Student: The target is an XRE family transcription factor from Azospirillum. Its site mixes greasy helix surfaces, charged side chains and a strand with exposed backbone. How can a nanobody cover the hydrocarbon while satisfying the polar groups?

Target: MTDEDIARQIAEDPDAPPDLSDAPPELVRVIHPPGGVNVRGIRAKLDLTQEEFAGRFGFSVNHLRDWEQGRTQPDASTQILLLVIEREPELVAAVVAQKSVGWSA

Starting binder: EVQLVESGGGVVQPGGSLRLSCAASGSIFSGYFVAWYRQAPGKQRELVALIDTENNTVSADSVKGRFTISRVNAKDTVYLQMNSLRPEDTALYYCYMLLITENAAYFYWGQGTLVTVSS

Predicted structure:
Amino acid sequence: MTDEDIARQIAEDPDAPPDLSDAPPELVRVIHPPGGVNVRGIRAKLDLTQEEFAGRFGFSVNHLRDWEQGRTQPDASTQILLLVIEREPELVAAVVAQKSVGWSA
Amino acid sequence: EVQLVESGGGVVQPGGSLRLSCAASGSIFSGYFVAWYRQAPGKQRELVALIDTENNTVSADSVKGRFTISRVNAKDTVYLQMNSLRPEDTALYYCYMLLITENAAYFYWGQGTLVTVSS
Repeated sequence: MTDEDIARQIAEDPDAPPDLSDAPPELVRVIHPPGGVNVRGIRAKLDLTQEEFAGRFGFSVNHLRDWEQGRTQPDASTQILLLVIEREPELVAAVVAQKSVGWSA
Repeated sequence: EVQLVESGGGVVQPGGSLRLSCAASGSIFSGYFVAWYRQAPGKQRELVALIDTENNTVSADSVKGRFTISRVNAKDTVYLQMNSLRPEDTALYYCYMLLITENAAYFYWGQGTLVTVSS
């Protein structure tokens, strides 16, 4: 239990409901692995097929299918990435394109 | 504590240029993905440009060839150079920073700087 942990949590939450509807909801947010992720729900929210989702975000289609069928579960870092994709799909897609074959390969 | 401060917004004529700055405390920009987003009235926030941890950059199709993101790690500053500005570029521009670790994702937003492109 550290003061820095508390301060970071406070910075994440205390100003979250800005009076101005135009501002972002919060200035700092932290996400930890939840132990399970609704992968199908995230993909459906983005209106992508399994093949499109896997290709756009750099996953194996077979892993994605296994996750959605409940045969396997993504590891902690992949759970975090999936939640980041849900919040920031354009950013993650751009990063994947940069790291693999450049933009849109 | 990480704080992002944008500056450089203002009013400019169509065809003009502006350079936005995003400053952060510490040397964190060398290890983070940094992006500019914008939000026009009545529209959803959209990604404008991104610079990764290796200084590779990409811009959205709507601004490609006109906007360039860059990073100066010695100053902990990221810039957005905006050229050939159009009225549809009018928006509140936000600096955004993302760190992904094996145990967490950290998202940081600035408060925004307003860009108005009008005659």

Tutor: Compare each variant with the incumbent, the best design so far. Every structure and binding change here is a computed prediction, not an observation. Residues belong to the binder unless marked as the target's.

Student: L98 packs against target V84. Does binding rise after L to A at position 98?

Tutor: No, it is predicted to fall. No reliable pose emerges, but alanine may be too short to cover that greasy patch.

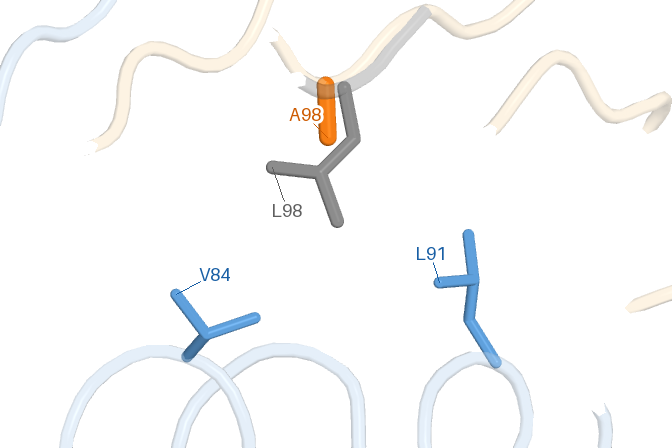
L to A at position 98 near target V84 and L91, with the old side chain gray, the new orange and target residues blue. Each close-up shows one of several predicted models, with close polar atoms joined by dashes; the discussion ignores those that don't recur across predictions.

Student: D52 has no steady contact. D to Y at position 52 would impair recognition. True?

Tutor: Not true; predicted recognition stays about level, and the incumbent remains. Tyrosine packs and hydrogen-bonds with target Q98, but the pose shifts. L50 loses target V95 and L98 loses target V84, perhaps cancelling the gain.

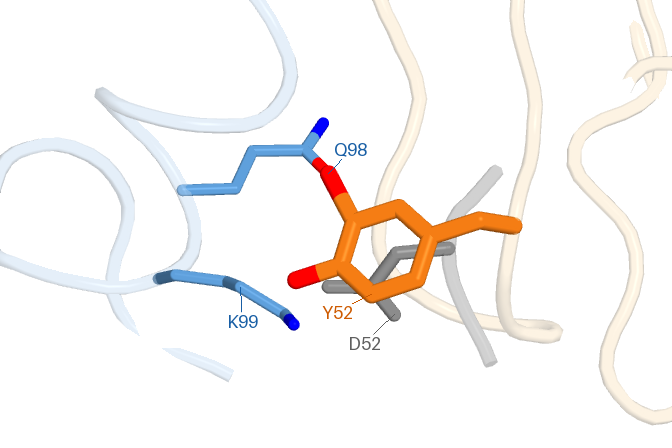
D to Y at position 52 near target Q98 and K99.

Student: N56 grazes target Q98. F107 bonds to target R29 through the backbone and rests against target R29, I31, V84 and R87. With N to D at position 56 and F to I at position 107, would the binder hold more firmly?

Tutor: Yes, in the prediction, so both are kept. In a shifted pose, D56 forms a salt bridge with target K99, while I107 retains only the backbone bond. F33 and I100 gain target W103, and W109 gains target P25. Either mutation could be responsible.

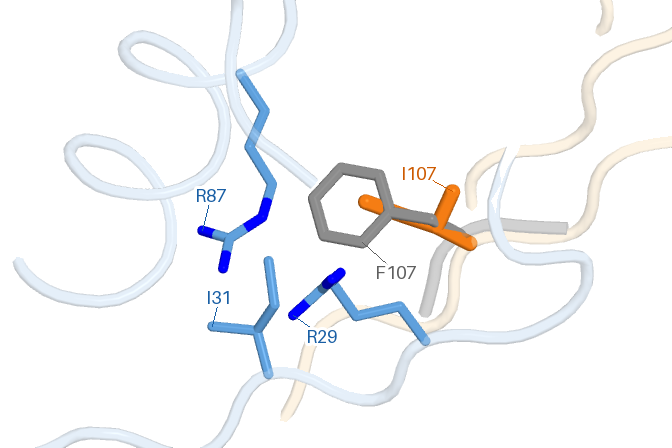
F to I at position 107 near target R29, I31 and R87.

Student: F33 contacts target V95 and W103. Does F to Y at position 33 leave binding unchanged?

Tutor: No, modelled binding goes up, and tyrosine stays. It keeps only target V95, so the contacts don't explain the gain.

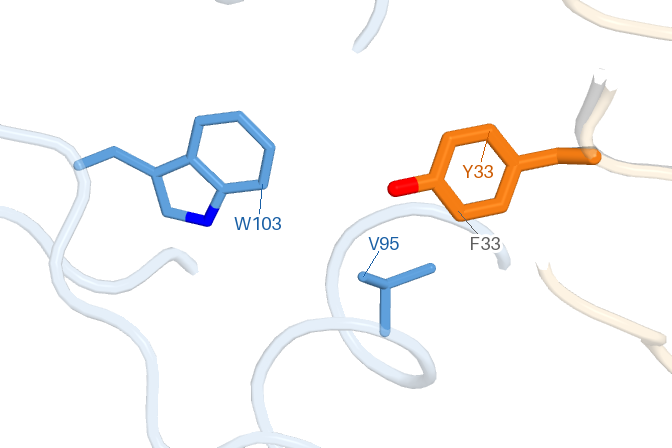
F to Y at position 33 near target V95 and W103.

Student: Consider L to F at position 50, D to E at 56, T to S at 57 and E to P at 102. L50 contacts target L91. D56 now just brushes target Q98, which T57 holds through a backbone hydrogen bond, and E102 skims target S77 and I80. Does this variant retain less affinity?

Tutor: Yes, less is predicted. F50 adds target A94, V95 and Q98, but S57 loses the hydrogen bond. Broader packing may not repay that loss.

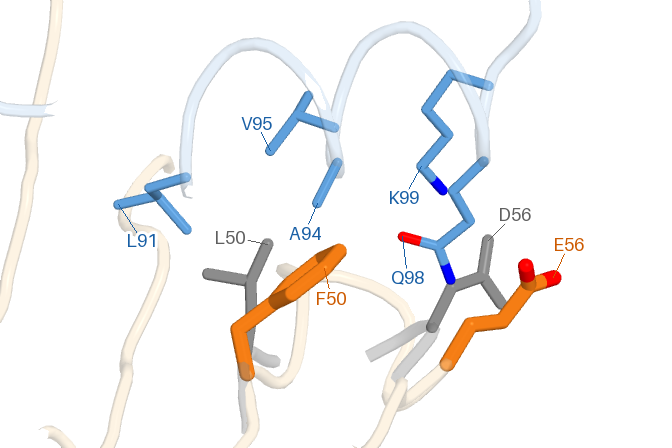
L to F at position 50 and D to E at 56 near target L91, V95 and Q98.

Student: N103 lightly touches target I31, H32, P33 and I80. Identify the impact of N to F at position 103, with D to G at 56, T to S at 57 and E to D at 102.

Tutor: Computed binding strength drops sharply. The pose shifts, and although G56 gains a backbone bond to target Q98, A105 and I107 lose theirs to target I31 and R29. That broken strand pairing is the likely cost.

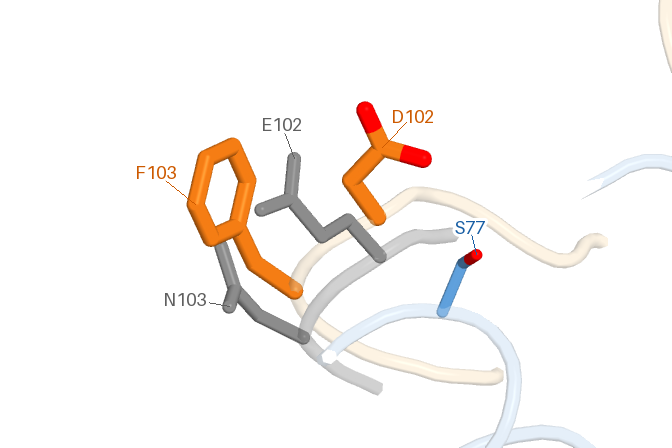
N to F at position 103 and E to D at 102 near target S77.

Student: L98 sits against target V84, and Y106 against target V30. Does binding rise after L to Y at position 98 and Y to M at 106?

Tutor: No, it is predicted to fall steeply, with no dependable pose. Tyrosine might crowd the helix, though neither mutation is isolated.

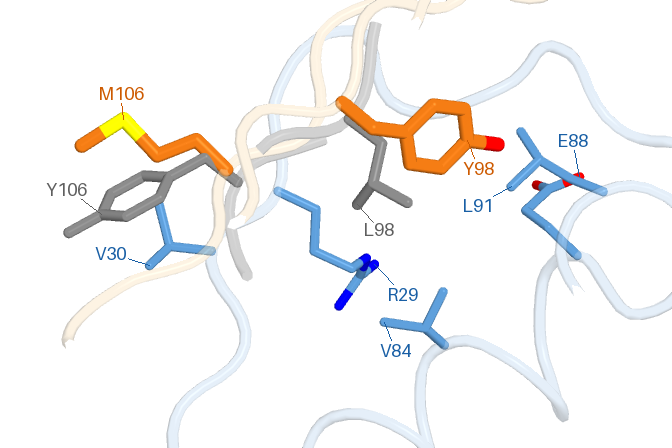
L to Y at position 98 and Y to M at 106 near target V30, V84 and L91.

Student: T57 bonds to target Q98, and V58 packs against it. T to M at position 57 with V to D at 58 would impair recognition. True?

Tutor: True, severely, by prediction. The pose moves, M57 loses the bond and D58 lies against target W103. A carboxylate probably suits this spot poorly, since burying charge means stripping away water.

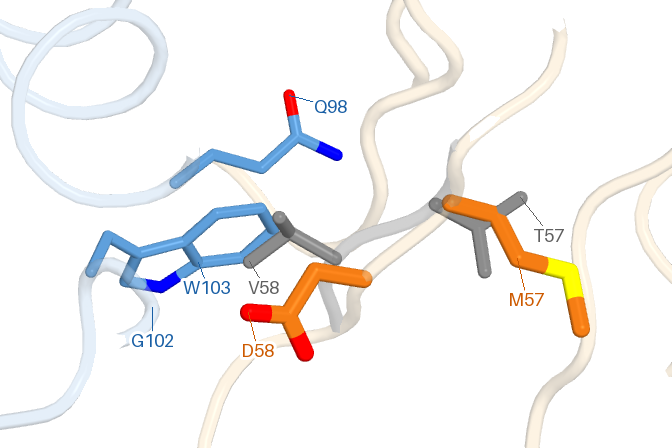
V to D at position 58 and T to M at 57 near target Q98 and W103.

Student: Y96 lies against target E88 and L91. Would Y to W at position 96 give a firmer hold?

Tutor: No, the expected hold is far weaker, and the pose is uncertain. The larger ring may not fit there.

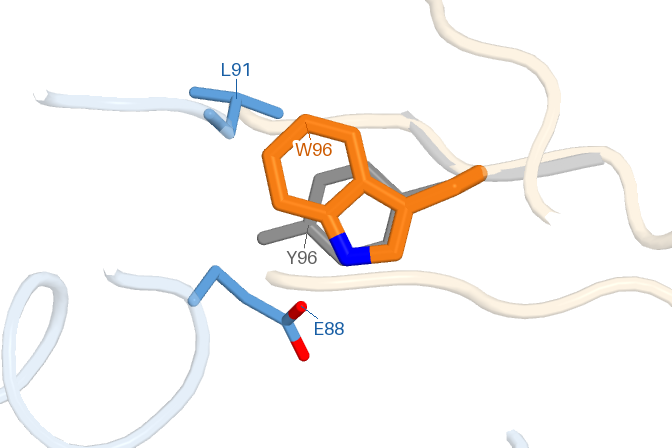
Y to W at position 96 near target E88 and L91.

Student: D52 now forms a salt bridge with target K99, while T101, E102 and N103 all graze target I80. Do D to I at position 52, T to N at 101, E to K at 102 and N to D at 103 leave binding unchanged?

Tutor: No, predicted binding goes up, and all four carry forward. I52 trades the salt bridge for packing against target V95 and Q98, while the others remain peripheral. That packing plausibly helps, but it isn't tested alone.

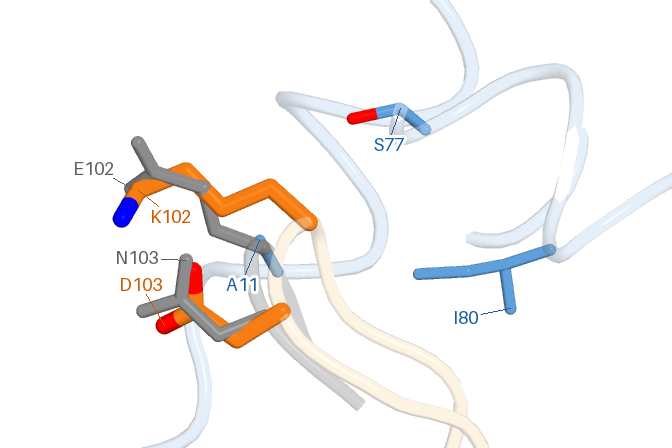
N to D at position 103 and E to K at 102 near target A11, S77 and I80.

Student: A105 and I107 pair with the backbone of target I31 and R29, and A105 also packs against that isoleucine. Is less affinity retained with A to I at position 105 and I to K at 107?

Tutor: Yes, far less is predicted, with no trustworthy pose. Bulk at 105 might obstruct pairing, or lysine might be repelled by target R29 and R87.

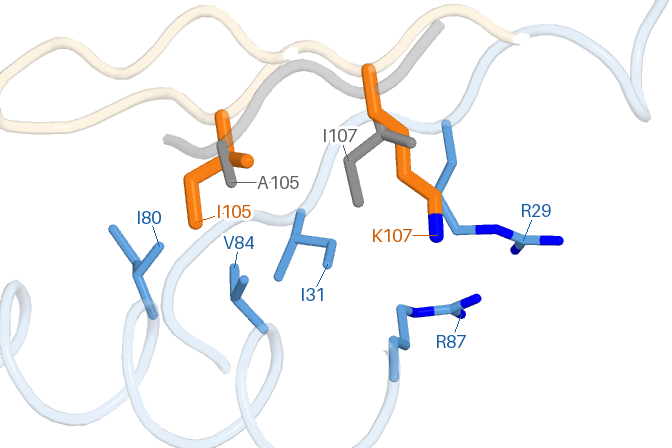
A to I at position 105 and I to K at 107 near target R29, I31 and R87.

Student: I28 has no steady partner, G31 brushes target D13, and I52 and I107 sit as described. Identify the impact of I to S at position 28, G to N at 31, I to D at 52 and I to Q at 107.

Tutor: Modelled binding strength decreases greatly, and the pose is unresolved. Making 52 and 107 polar may sacrifice useful hydrophobic surface.

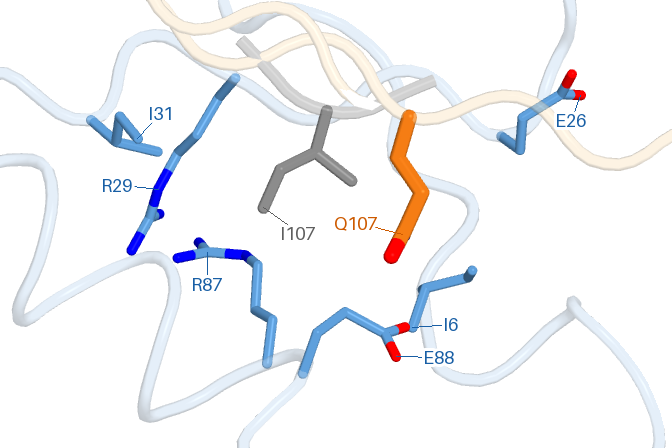
I to Q at position 107 near target R29, I31 and R87.

Student: I107 has just its backbone bond to target R29. Does binding rise after I to V at position 107 alone?

Tutor: No, it is predicted to plunge, without a reliable pose. The contacts don't explain why one carbon matters so much; perhaps isoleucine helps seat the strand.

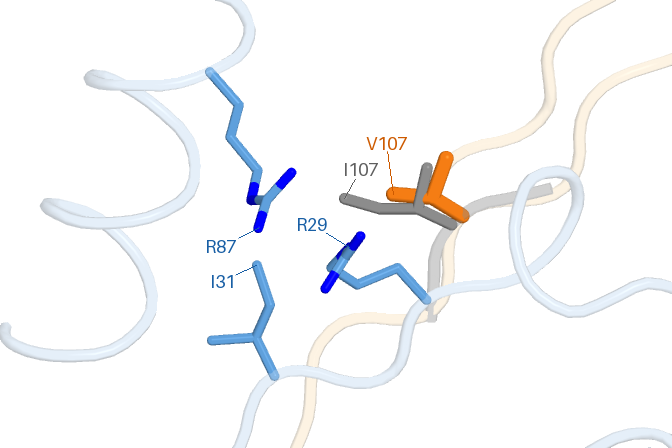
I to V at position 107 near target R29, I31 and R87.

Student: L50 contacts target L91, L99 target D13, and I100 target I10, I80, L81 and V84; D103 remains peripheral. L to R at position 50, L to V at 99, I to K at 100 and D to K at 103 would impair recognition. True?

Tutor: True, predicted recognition suffers badly. No pose is convincing, but charges at 50 and 100 would probably face hydrocarbon that cannot compensate them.

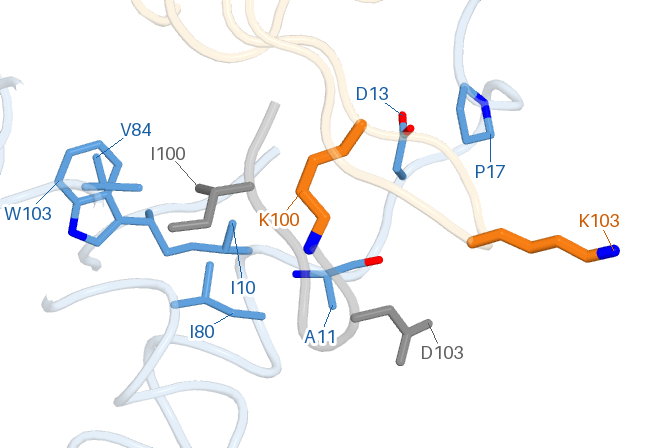
I to K at position 100 and D to K at 103 near target I10, I80 and V84.

Student: G31 skims target D13, and Y106 covers target P17 and V30. Would G to L at position 31 and Y to F at 106 tighten the hold?

Tutor: No, the computed hold is much looser. The pose shifts, F106 moves to target L20, L27 and R29, and L50 loses target L91. Either replacing flexible glycine or removing the hydroxyl could drive this.

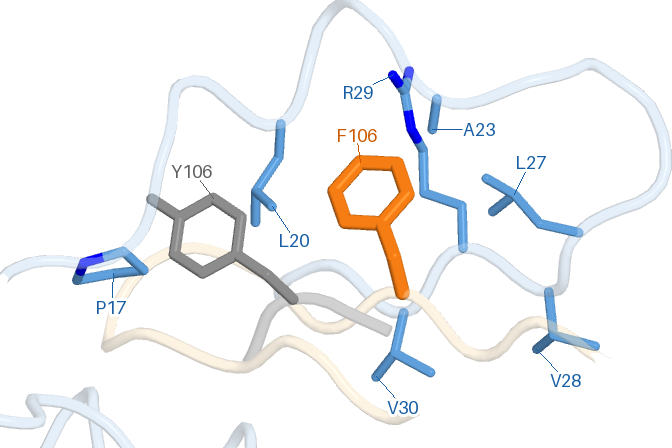
Y to F at position 106 near target L20, L27, R29 and V30.

Student: L50 rests on target L91. Does L to I at position 50 leave binding unchanged?

Tutor: No, predicted binding goes down. The same contact remains, offering no explanation, though branching nearer the backbone may fit less well.

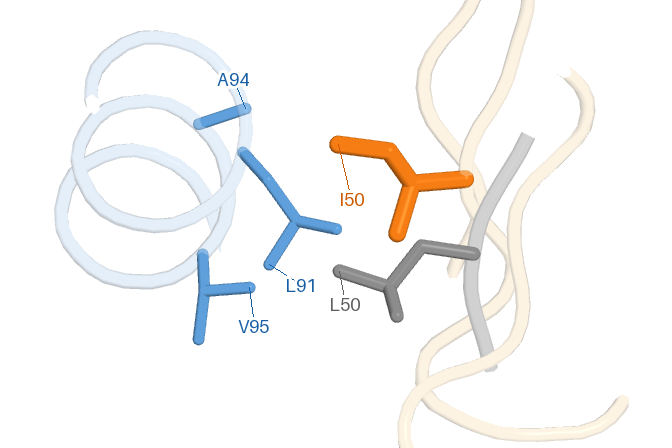
L to I at position 50 near target L91, A94 and V95.

Student: Y33 contacts target V95, Y96 target E88 and L91, I107 target R29, and Y108 target P18, L20 and V28. Is less affinity retained with Y to N at position 33, Y to L at 96, I to F at 107 and Y to W at 108?

Tutor: Yes, less is expected. F107 adds packing and W108 keeps the same partners, but N33 trades target V95 for a bond to target I10's backbone, and L96 scarcely reaches its neighbours. Losing those two rings may outweigh the gains.

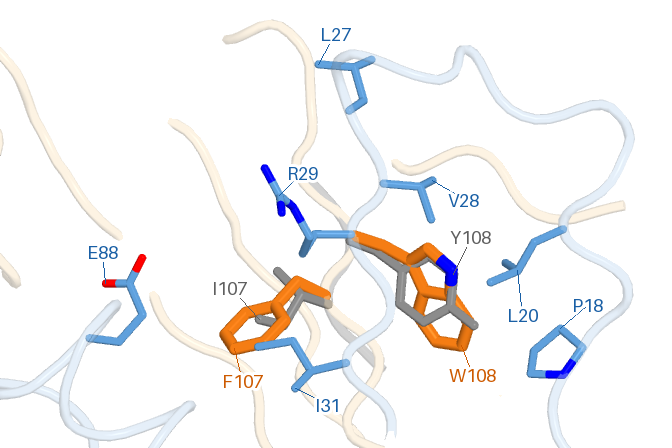
I to F at position 107 and Y to W at 108 near target V28, R29 and I31.

Student: D103 and A104 both brush target I31, H32 and I80. Identify the impact of D to P at position 103 and A to S at 104.

Tutor: Predicted binding strength decreases sharply, leaving the pose in doubt. Proline may distort the loop leading into the paired strand.

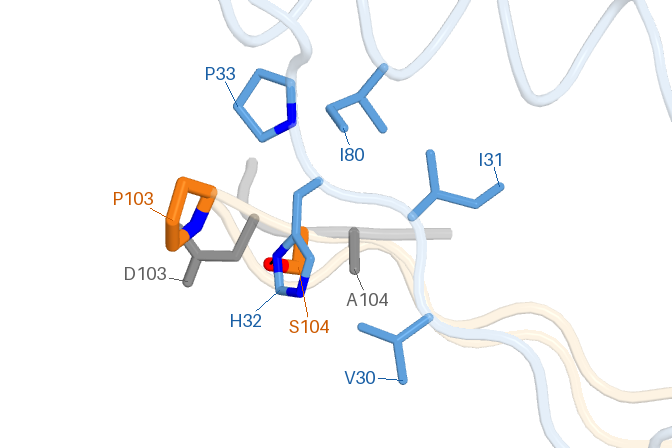
A to S at position 104 and D to P at 103 near target I31, H32 and I80.

Student: I52 contacts target V95 and Q98, and Y106 target P17 and V30. Does binding rise after I to M at position 52 and Y to K at 106?

Tutor: Yes, modelled binding rises, and both are kept. M52 retains both partners, and K106 retains target V30. As the pose shifts, Y33 hydrogen-bonds to target K99, and Y96 replaces Y37 in bonding to target E88. Flexible side chains may allow better seating, though neither earns sole credit.

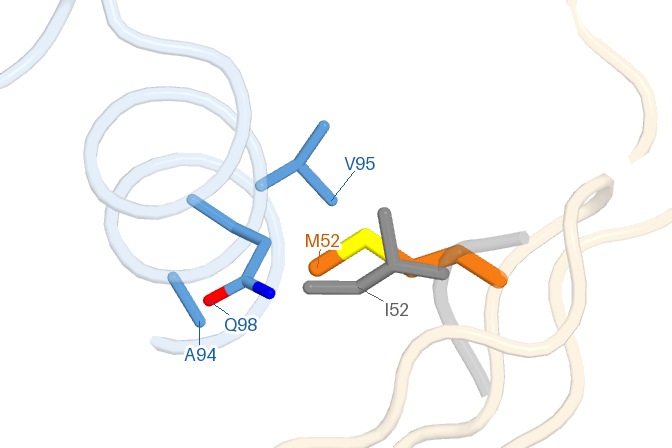
I to M at position 52 near target A94, V95 and Q98.

Student: Which design is best overall?

Tutor: That one. It has a confidently modelled interface and is predicted to bind far better than the start, differing by Y33, M52, D56, N101, K102, D103, K106 and I107.

Final binder: EVQLVESGGGVVQPGGSLRLSCAASGSIFSGYYVAWYRQAPGKQRELVALIMTENDTVSADSVKGRFTISRVNAKDTVYLQMNSLRPEDTALYYCYMLLINKDAAKIYWGQGTLVTVSS

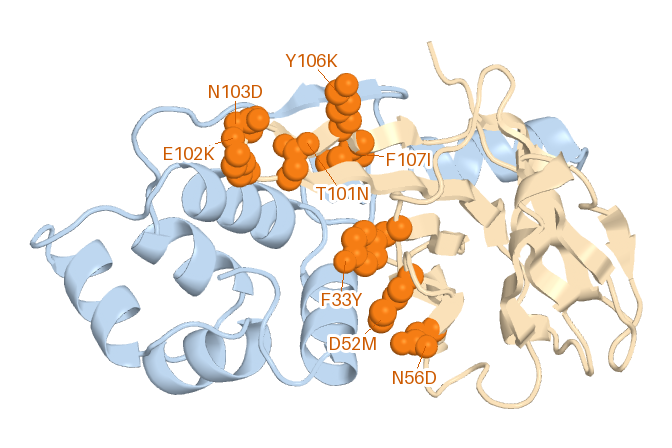
The final complex, with the target pale blue, the binder pale orange and side chains that differ from the start as orange spheres.

Student: What does this target want from a binder?

Tutor: The predictions favor a binder strand whose A105, I107 and W109 pair with the backbone of target I31, R29 and L27. Side chains matter even there, with isoleucine strongly preferred to valine at 107.

Against the helices, they favor well-fitted hydrophobic groups: L50 on target L91, M52 on target V95, V58 on target Q98, I100 on target I80 and L81, and leucine at 98. Tyrosines at 33 and 96 combine packing with hydrogen bonds to target K99 and E88.

They disfavor shrinking 98, enlarging 96 and changing the branching at 50. Less certainly, because these mutations come in groups, they warn against charge at 50, 58, 100 or 107, and against bulk or proline at 103 and bulk at 105, where the loop enters the paired strand.